# Side-chain changes in a minibinder against a MoaD/ThiS family protein

The surface covered by the binder comprised several strands of the target, their neighboring loops and part of its C-terminal tail. The target was a MoaD/ThiS family protein from Thermodesulfobacteriota, and the binder had 78 residues. All structures and binding outcomes were computed, not measured.

Target sequence: MAVTVAFHGFPEVRRAAGTTAFRLEPDPPTLGALLEALRERGVPVGERLLSPEGHIQDTVQVIRNGEEWLARDRPDTPLRPGDEITFLFMMAGG

Starting binder sequence: SKSKALKILIKASSLAYESGAYEQFKEFSAIILEFKKKGSVKEKKILEALEKAKDFFKEMGEEEELKEVEELIKELRQ

Modelled complex:
Amino acid sequence: MAVTVAFHGFPEVRRAAGTTAFRLEPDPPTLGALLEALRERGVPVGERLLSPEGHIQDTVQVIRNGEEWLARDRPDTPLRPGDEITFLFMMAGG
Amino acid sequence: SKSKALKILIKASSLAYESGAYEQFKEFSAIILEFKKKGSVKEKKILEALEKAKDFFKEMGEEEELKEVEELIKELRQ
Repeated sequence: MAVTVAFHGFPEVRRAAGTTAFRLEPDPPTLGALLEALRERGVPVGERLLSPEGHIQDTVQVIRNGEEWLARDRPDTPLRPGDEITFLFMMAGG
Repeated sequence: SKSKALKILIKASSLAYESGAYEQFKEFSAIILEFKKKGSVKEKKILEALEKAKDFFKEMGEEEELKEVEELIKELRQ
């Protein structure tokens, strides 16, 4: 069960990995497991994506399939095969 | 086409941020937030934002993104 992650506004990811898109298989298929899969893969998102406590920063928009915003604080949000999850950095203030 | 427009604006916003074009970054971010808050954005406003993205991609030499946005603008104006 594959999910694609795309990073926008995270130049440190492109610099370190040579790409800003990743194919992952979170198990269970949830937003929280997706974040753990990113960590296990060693994707260098750092503090701009995740707080030290593992929460998605409030400067980051989480968008499914280019149309649906997902709540940052709902790690049990189910994901579907073929979903594209975008992490978009925007200015603080939202 | 709403999804297509949002994806293009995300690319424009990301490029603006990474290039230090912070005025454009703020402009693109504002329209992206309208998609979030309102659930939809009027076609005229979408076209205005896409024209700004087009100009920005041209200035930055982003040929693939430029072709993509030009094609969508043509589609929406039909």

Initially, the binder's first helix lay against target His8, Gly9, Pro11, Gly66 and Leu88, while its second lay against Met90 and Met91. Both reached target Trp69, Leu88 and Phe89. Each variant carried one change to the running best, at first the starting design.

## Ser14→Thr

Binding-wise, the Ser14→Thr variant was predicted to be impaired. Serine had rested on target His8 and hydrogen-bonded to the Gly9 backbone. Threonine bonded to His8 instead, and binder Tyr17 and Glu18 lost their packing on target Gly9 and Pro11, respectively. The added methyl group may have crowded this spot.

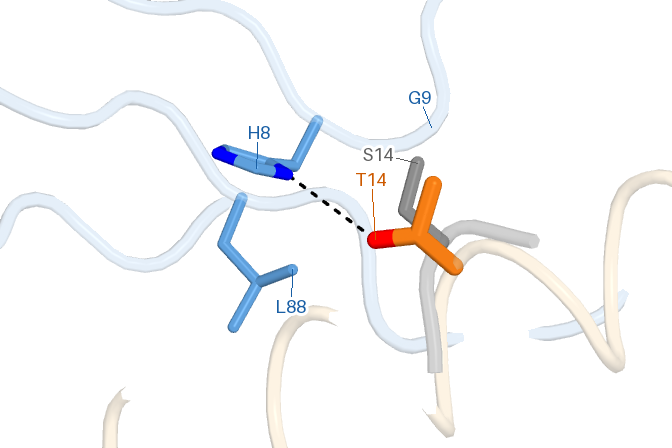
Binder Ser14→Thr near target His8, Gly9 and Leu88, with the old side chain gray, the new one orange and target residues blue. Each close-up shows one of several predicted models, with close polar atoms joined by dashes; some don't hold up in repeat predictions, and the text doesn't count them.

## Ser14→Asn

For Ser14→Asn, the computed call was much weaker binding than the running best. No reliable bound arrangement emerged. As with threonine, a larger side chain may not have fitted beside target His8 and Gly9.

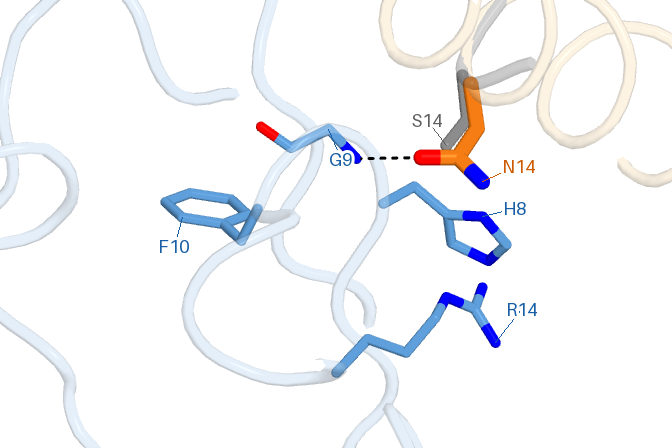
Binder Ser14→Asn with target His8, Gly9, Phe10 and Arg14.

## Leu6→Tyr

The Leu6→Tyr variant's modeled grip on the target was far looser than before. Leucine had lain against target Trp69, whereas the tyrosine variant could not be placed with confidence. The rigid ring was possibly too large for the site.

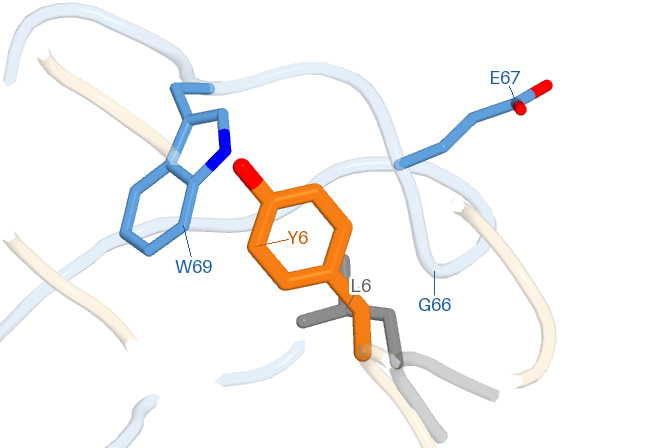
Binder Leu6→Tyr beside target Gly66, Glu67 and Trp69.

## Leu6→Lys

With Leu6→Lys, the predicted outcome for binding was a steep decline. The complex was again uncertain. A flexible, charged side chain was probably a poor substitute for leucine's compact hydrocarbon against target Trp69.

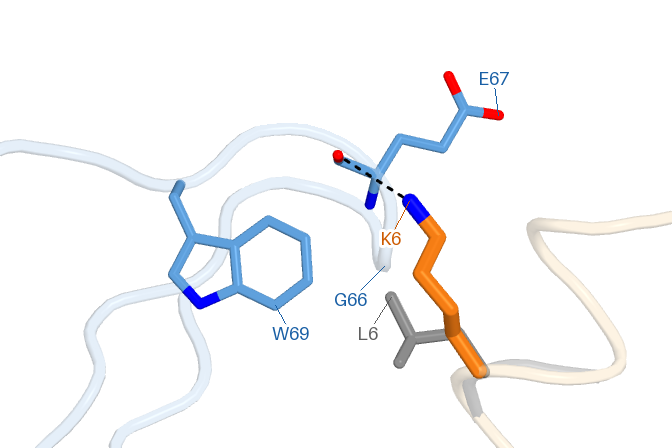
Binder Leu6→Lys beside target Gly66, Glu67 and Trp69.

## Phe25→Glu

Phe25→Glu was tried, and binding rose sharply in the model. Phenylalanine had covered target Phe89, Met90 and Met91. Glutamate touched only Met91 but hydrogen-bonded to its backbone, and binder Tyr17 and Tyr22 replaced Lys26 against that methionine. Binder Ser3 gained a hydrogen bond to the target Asn65 backbone, while Ser14 lost its bond to Gly9.

A carboxylate is a strong acceptor for a backbone NH, so it may have anchored the target's tail where the tyrosines could enclose it. This variant became the running best.

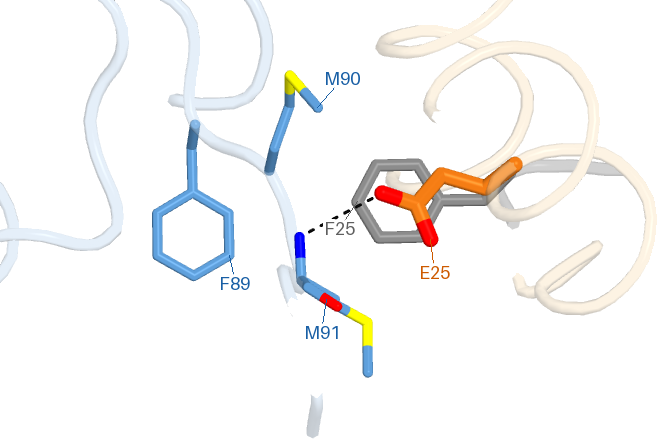
Binder Phe25→Glu with target Phe89, Met90 and Met91.

## Ile10→Gln

After Ile10→Gln, predicted affinity worsened greatly. Isoleucine had nestled among target His8, Ile63 and Leu88, but glutamine gave no dependable model of the complex. Burying an amide on this largely nonpolar patch was probably costly.

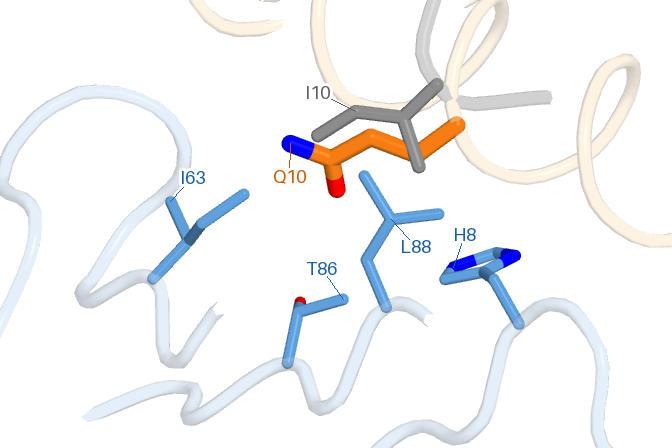
Binder Ile10→Gln with target His8, Ile63, Thr86 and Leu88.

## Leu6→Phe

In binding, the Leu6→Phe variant was predicted to be severely impaired. The ring kept leucine's contact with target Trp69 and added Gly66. Binder Phe35 reached target Glu67, but binder Ile32 came away from target Leu88. Together with the tyrosine and lysine results, this suggested that the site needed leucine's size and shape as well as its nonpolar character.

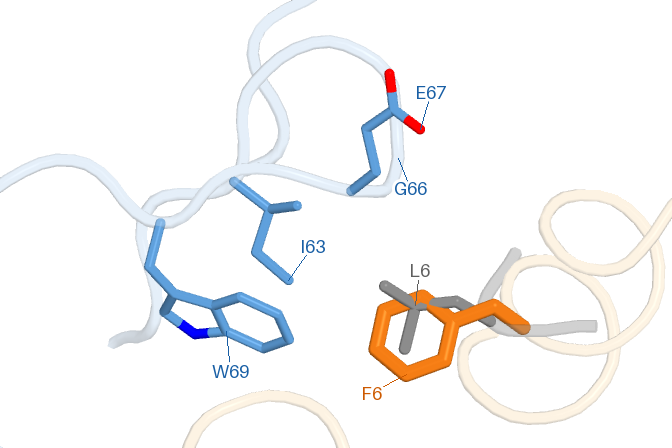
Binder Leu6→Phe with target Ile63, Gly66, Glu67 and Trp69.

## Glu25→Gln

The computed verdict on Glu25→Gln was greatly weakened binding. Glutamine only grazed target Met90 and Met91, without glutamate's backbone hydrogen bond, and binder Glu18 stopped packing on target Gly9. Because the two side chains are similar in size, the result pointed to the charged carboxylate as the useful feature.

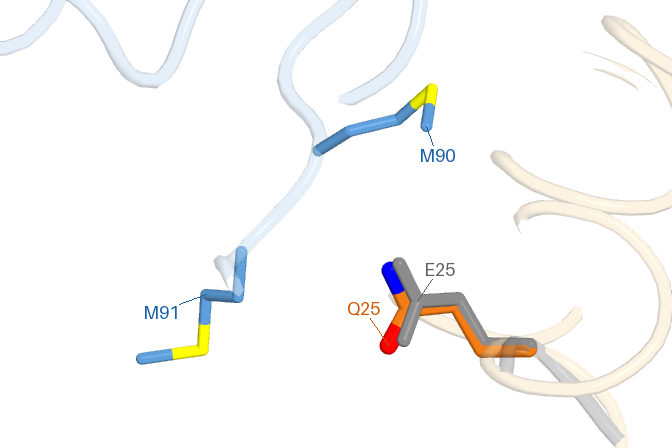
Binder Glu25→Gln near target Met90 and Met91.

## Glu18→Phe

The Glu18→Phe variant's predicted hold on the target was much looser. Phenylalanine still lay on target Gly9 and Pro11, but could form neither glutamate's hydrogen bond to the Gly9 backbone nor its salt bridge to target Arg14. Binder Ser14 regained its bond to Gly9, yet binder Tyr17 left that residue, and binder Tyr22 and Glu25 lost their packing and hydrogen bond, respectively, with target Met91. A bulky, uncharged ring appeared to disturb the interface well beyond its own site.

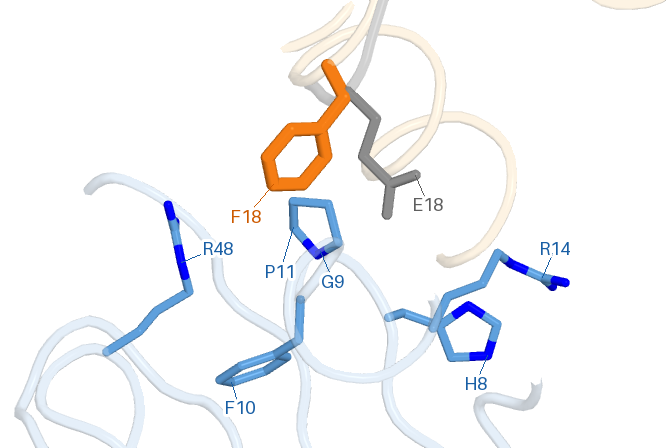
Binder Glu18→Phe with target Gly9, Phe10, Pro11 and Arg14.

## Ile10→Pro

When Ile10→Pro was introduced, the modeled outcome was a large decline in binding. Proline kept target His8 and Leu88 but did not reach Ile63, and binder Tyr17 and Glu18 lost hold of target Gly9. Proline is short and lacks the backbone NH that a mid-helix position needs, so it may have both underfilled the patch and distorted the helix.

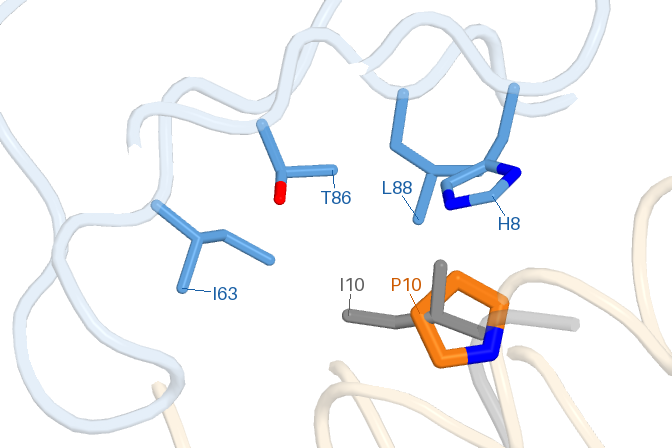
Binder Ile10→Pro with target His8, Ile63, Thr86 and Leu88.

## Ala5→Pro

On trying Ala5→Pro, modeled binding rose. Neither residue made lasting contact with the target. Nearby, binder Lys2 settled against target Glu67 and hydrogen-bonded to its backbone, while binder Ser3 released target Asn65. Proline is better tolerated near the start of a helix and may have repositioned the N-terminus, although the contacts did not establish a cause. The change was carried forward.

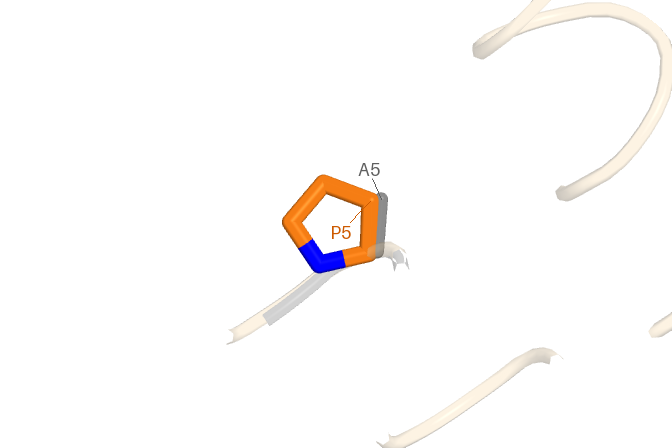
Binder Ala5→Pro, with no target residue close enough to be drawn.

## Ser3→Ala

Predicted affinity was essentially maintained with Ser3→Ala. Both residues merely brushed target Asn65, Gly66 and Glu67, so the hydroxyl apparently contributed little by this stage. The running best kept serine.

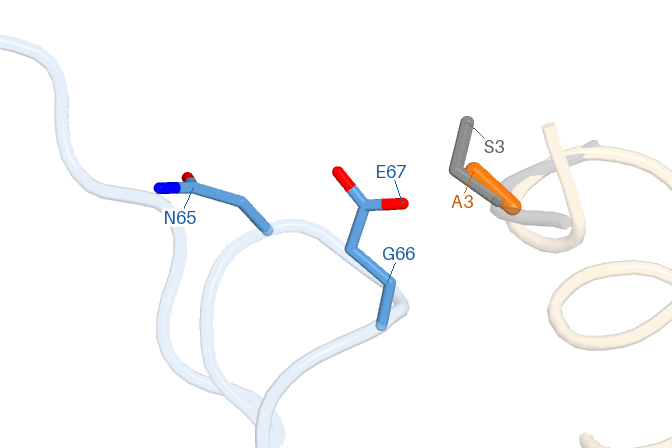
Binder Ser3→Ala near target Asn65, Gly66 and Glu67.

## Glu25→Phe

The Glu25→Phe variant, which restored the original residue, was predicted to bind far less well. The ring lay on target Met90 and Met91 without the backbone hydrogen bond. Binder Tyr17 and Tyr22 left Met91 and binder Ile10 left target Ile63, although binder Ser14 recovered its bond to target Gly9. This reversal supported the reading that glutamate organized the contacts around the tail.

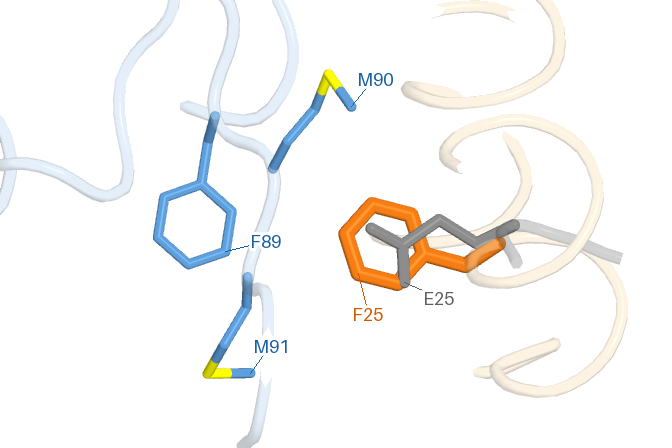
Binder Glu25→Phe with target Phe89, Met90 and Met91.

## Ser14→Gly

For Ser14→Gly, the computed call was improved binding. Serine, which by then packed on and hydrogen-bonded to target His8, gave way to a residue that only skimmed His8, Gly9 and Leu88. Binder Glu18 gained a hydrogen bond to the target Phe10 backbone, while binder Lys36 came near the similarly charged target Arg72.

Removing the side chain may have let the helix sit closer, consistent with the earlier losses on enlarging it. This variant became the running best.

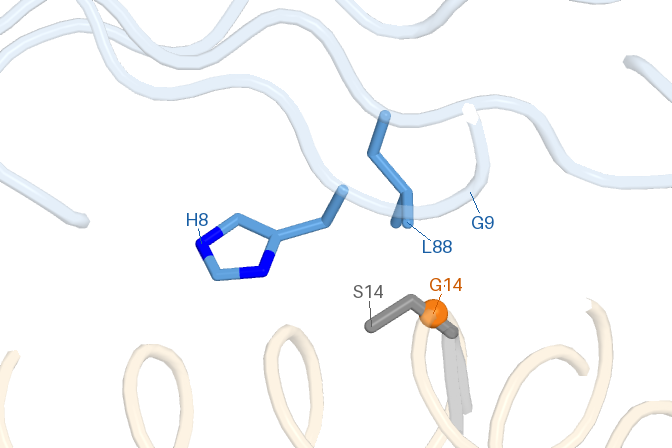
Binder Ser14→Gly near target His8, Gly9 and Leu88.

## Glu18→Asp

The Glu18→Asp variant's modeled grip was about as tight as before. The shorter side chain kept target Pro11 but gave up packing on Gly9 and the hydrogen bonds to the Gly9 and Phe10 backbone. Those bonds thus seemed dispensable. Given the phenylalanine result, negative charge or modest bulk may have mattered more. Glutamate was retained.

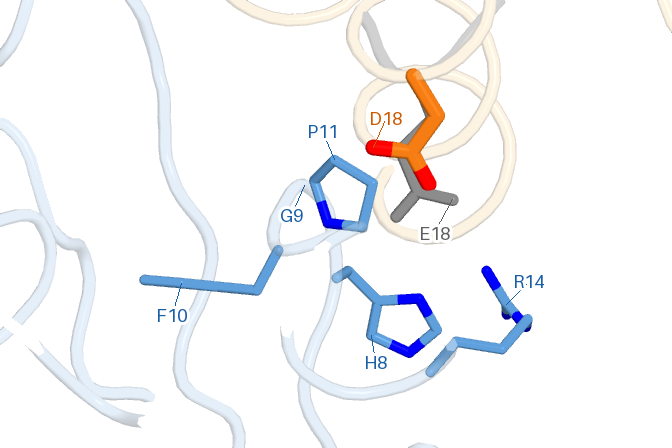
Binder Glu18→Asp with target Gly9, Phe10, Pro11 and Arg14.

## Lys36→Leu

The change Lys36→Leu brought a predicted decline in binding. Lysine had lain on target Trp69 and hydrogen-bonded to Gln61 and the Gly94 backbone, despite the nearby positive Arg72. Leucine packed on target Ile63 and Trp69 without those bonds.

Binder Tyr17 gained a hydrogen bond to target Arg48, and binder Leu33 reached target Gln61 and Trp69. However, binder Leu6 and Ile32 left Trp69, and binder Lys2 left target Glu67. The lost bonds and packing apparently outweighed the new contacts and any relief of charge repulsion.

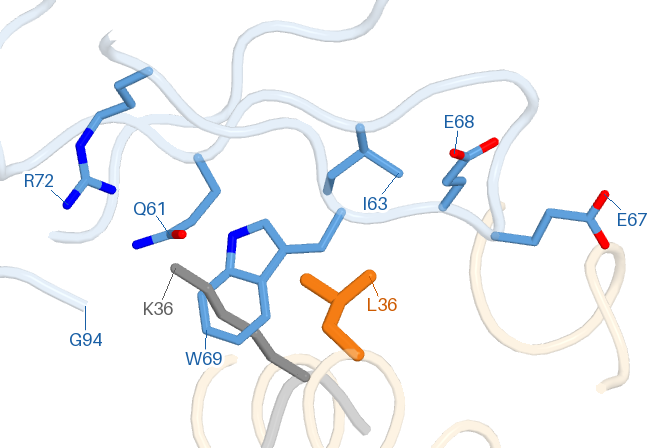
Binder Lys36→Leu with target Gln61, Ile63, Trp69, Arg72 and Gly94.

## Lys2→Gln

Lys2→Gln was tried, and binding held roughly steady in the model. Lysine had rested on target Glu67, whereas glutamine made no persistent contact. This peripheral interaction therefore seemed to matter little, and lysine was kept.

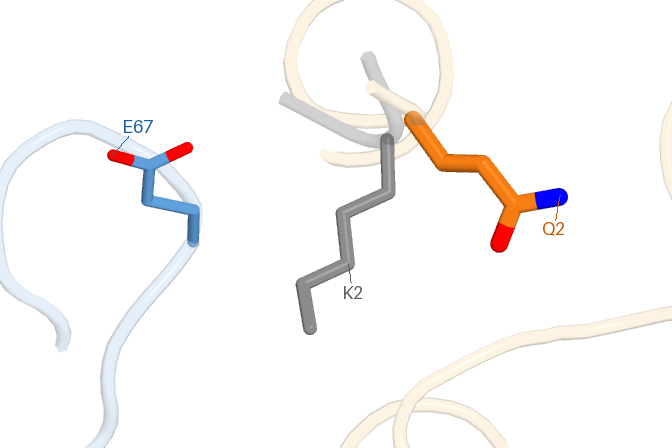
Binder Lys2→Gln near target Glu67.

## The final design and what the target favored

The best design combined Phe25→Glu, Ala5→Pro and Ser14→Gly. It was predicted to bind far better than the starting design, and its interface was modeled with confidence.

Final binder sequence: SKSKPLKILIKASGLAYESGAYEQEKEFSAIILEFKKKGSVKEKKILEALEKAKDFFKEMGEEEELKEVEELIKELRQ

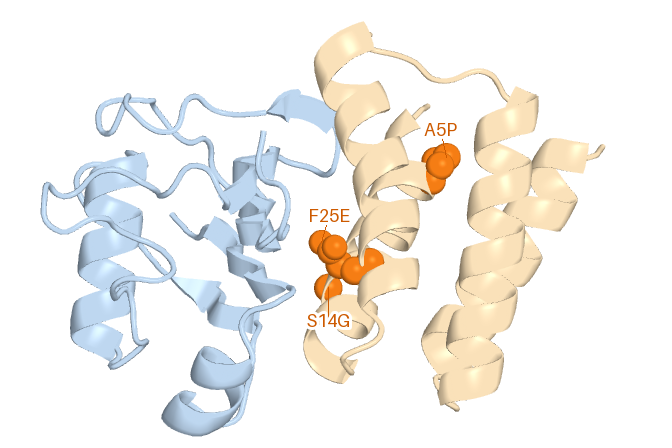
The final complex, with the target pale blue, the binder pale orange and side chains that differ from the start as orange spheres.

The predictions favored aliphatic side chains over the target's strands: leucine at binder position 6 against target Trp69, and isoleucine at 10 against target His8, Ile63 and Leu88. At the target's tail, they favored glutamate at 25, bonded to the Met91 backbone and flanked by binder Tyr17 and Tyr22. They also preferred glycine at 14, an acidic residue at 18, lysine at 36 reaching target Gln61 and Gly94, and proline at 5, whose benefit appeared indirect.

Binder positions 2 and 3 tolerated the changes tried. Binder Ser29, Ile32, Leu33 and Phe35 formed further packing around target Trp69, Leu88 and Met90, and binder Lys7 paired with target Glu84, but none of these was varied.

The predictions argued against aromatic rings at binder positions 6, 18 and 25, lysine at 6, glutamine or proline at 10, and added bulk at 14. They also disfavored removing the charge at 25 or trading the polar reach of Lys36 for nonpolar packing.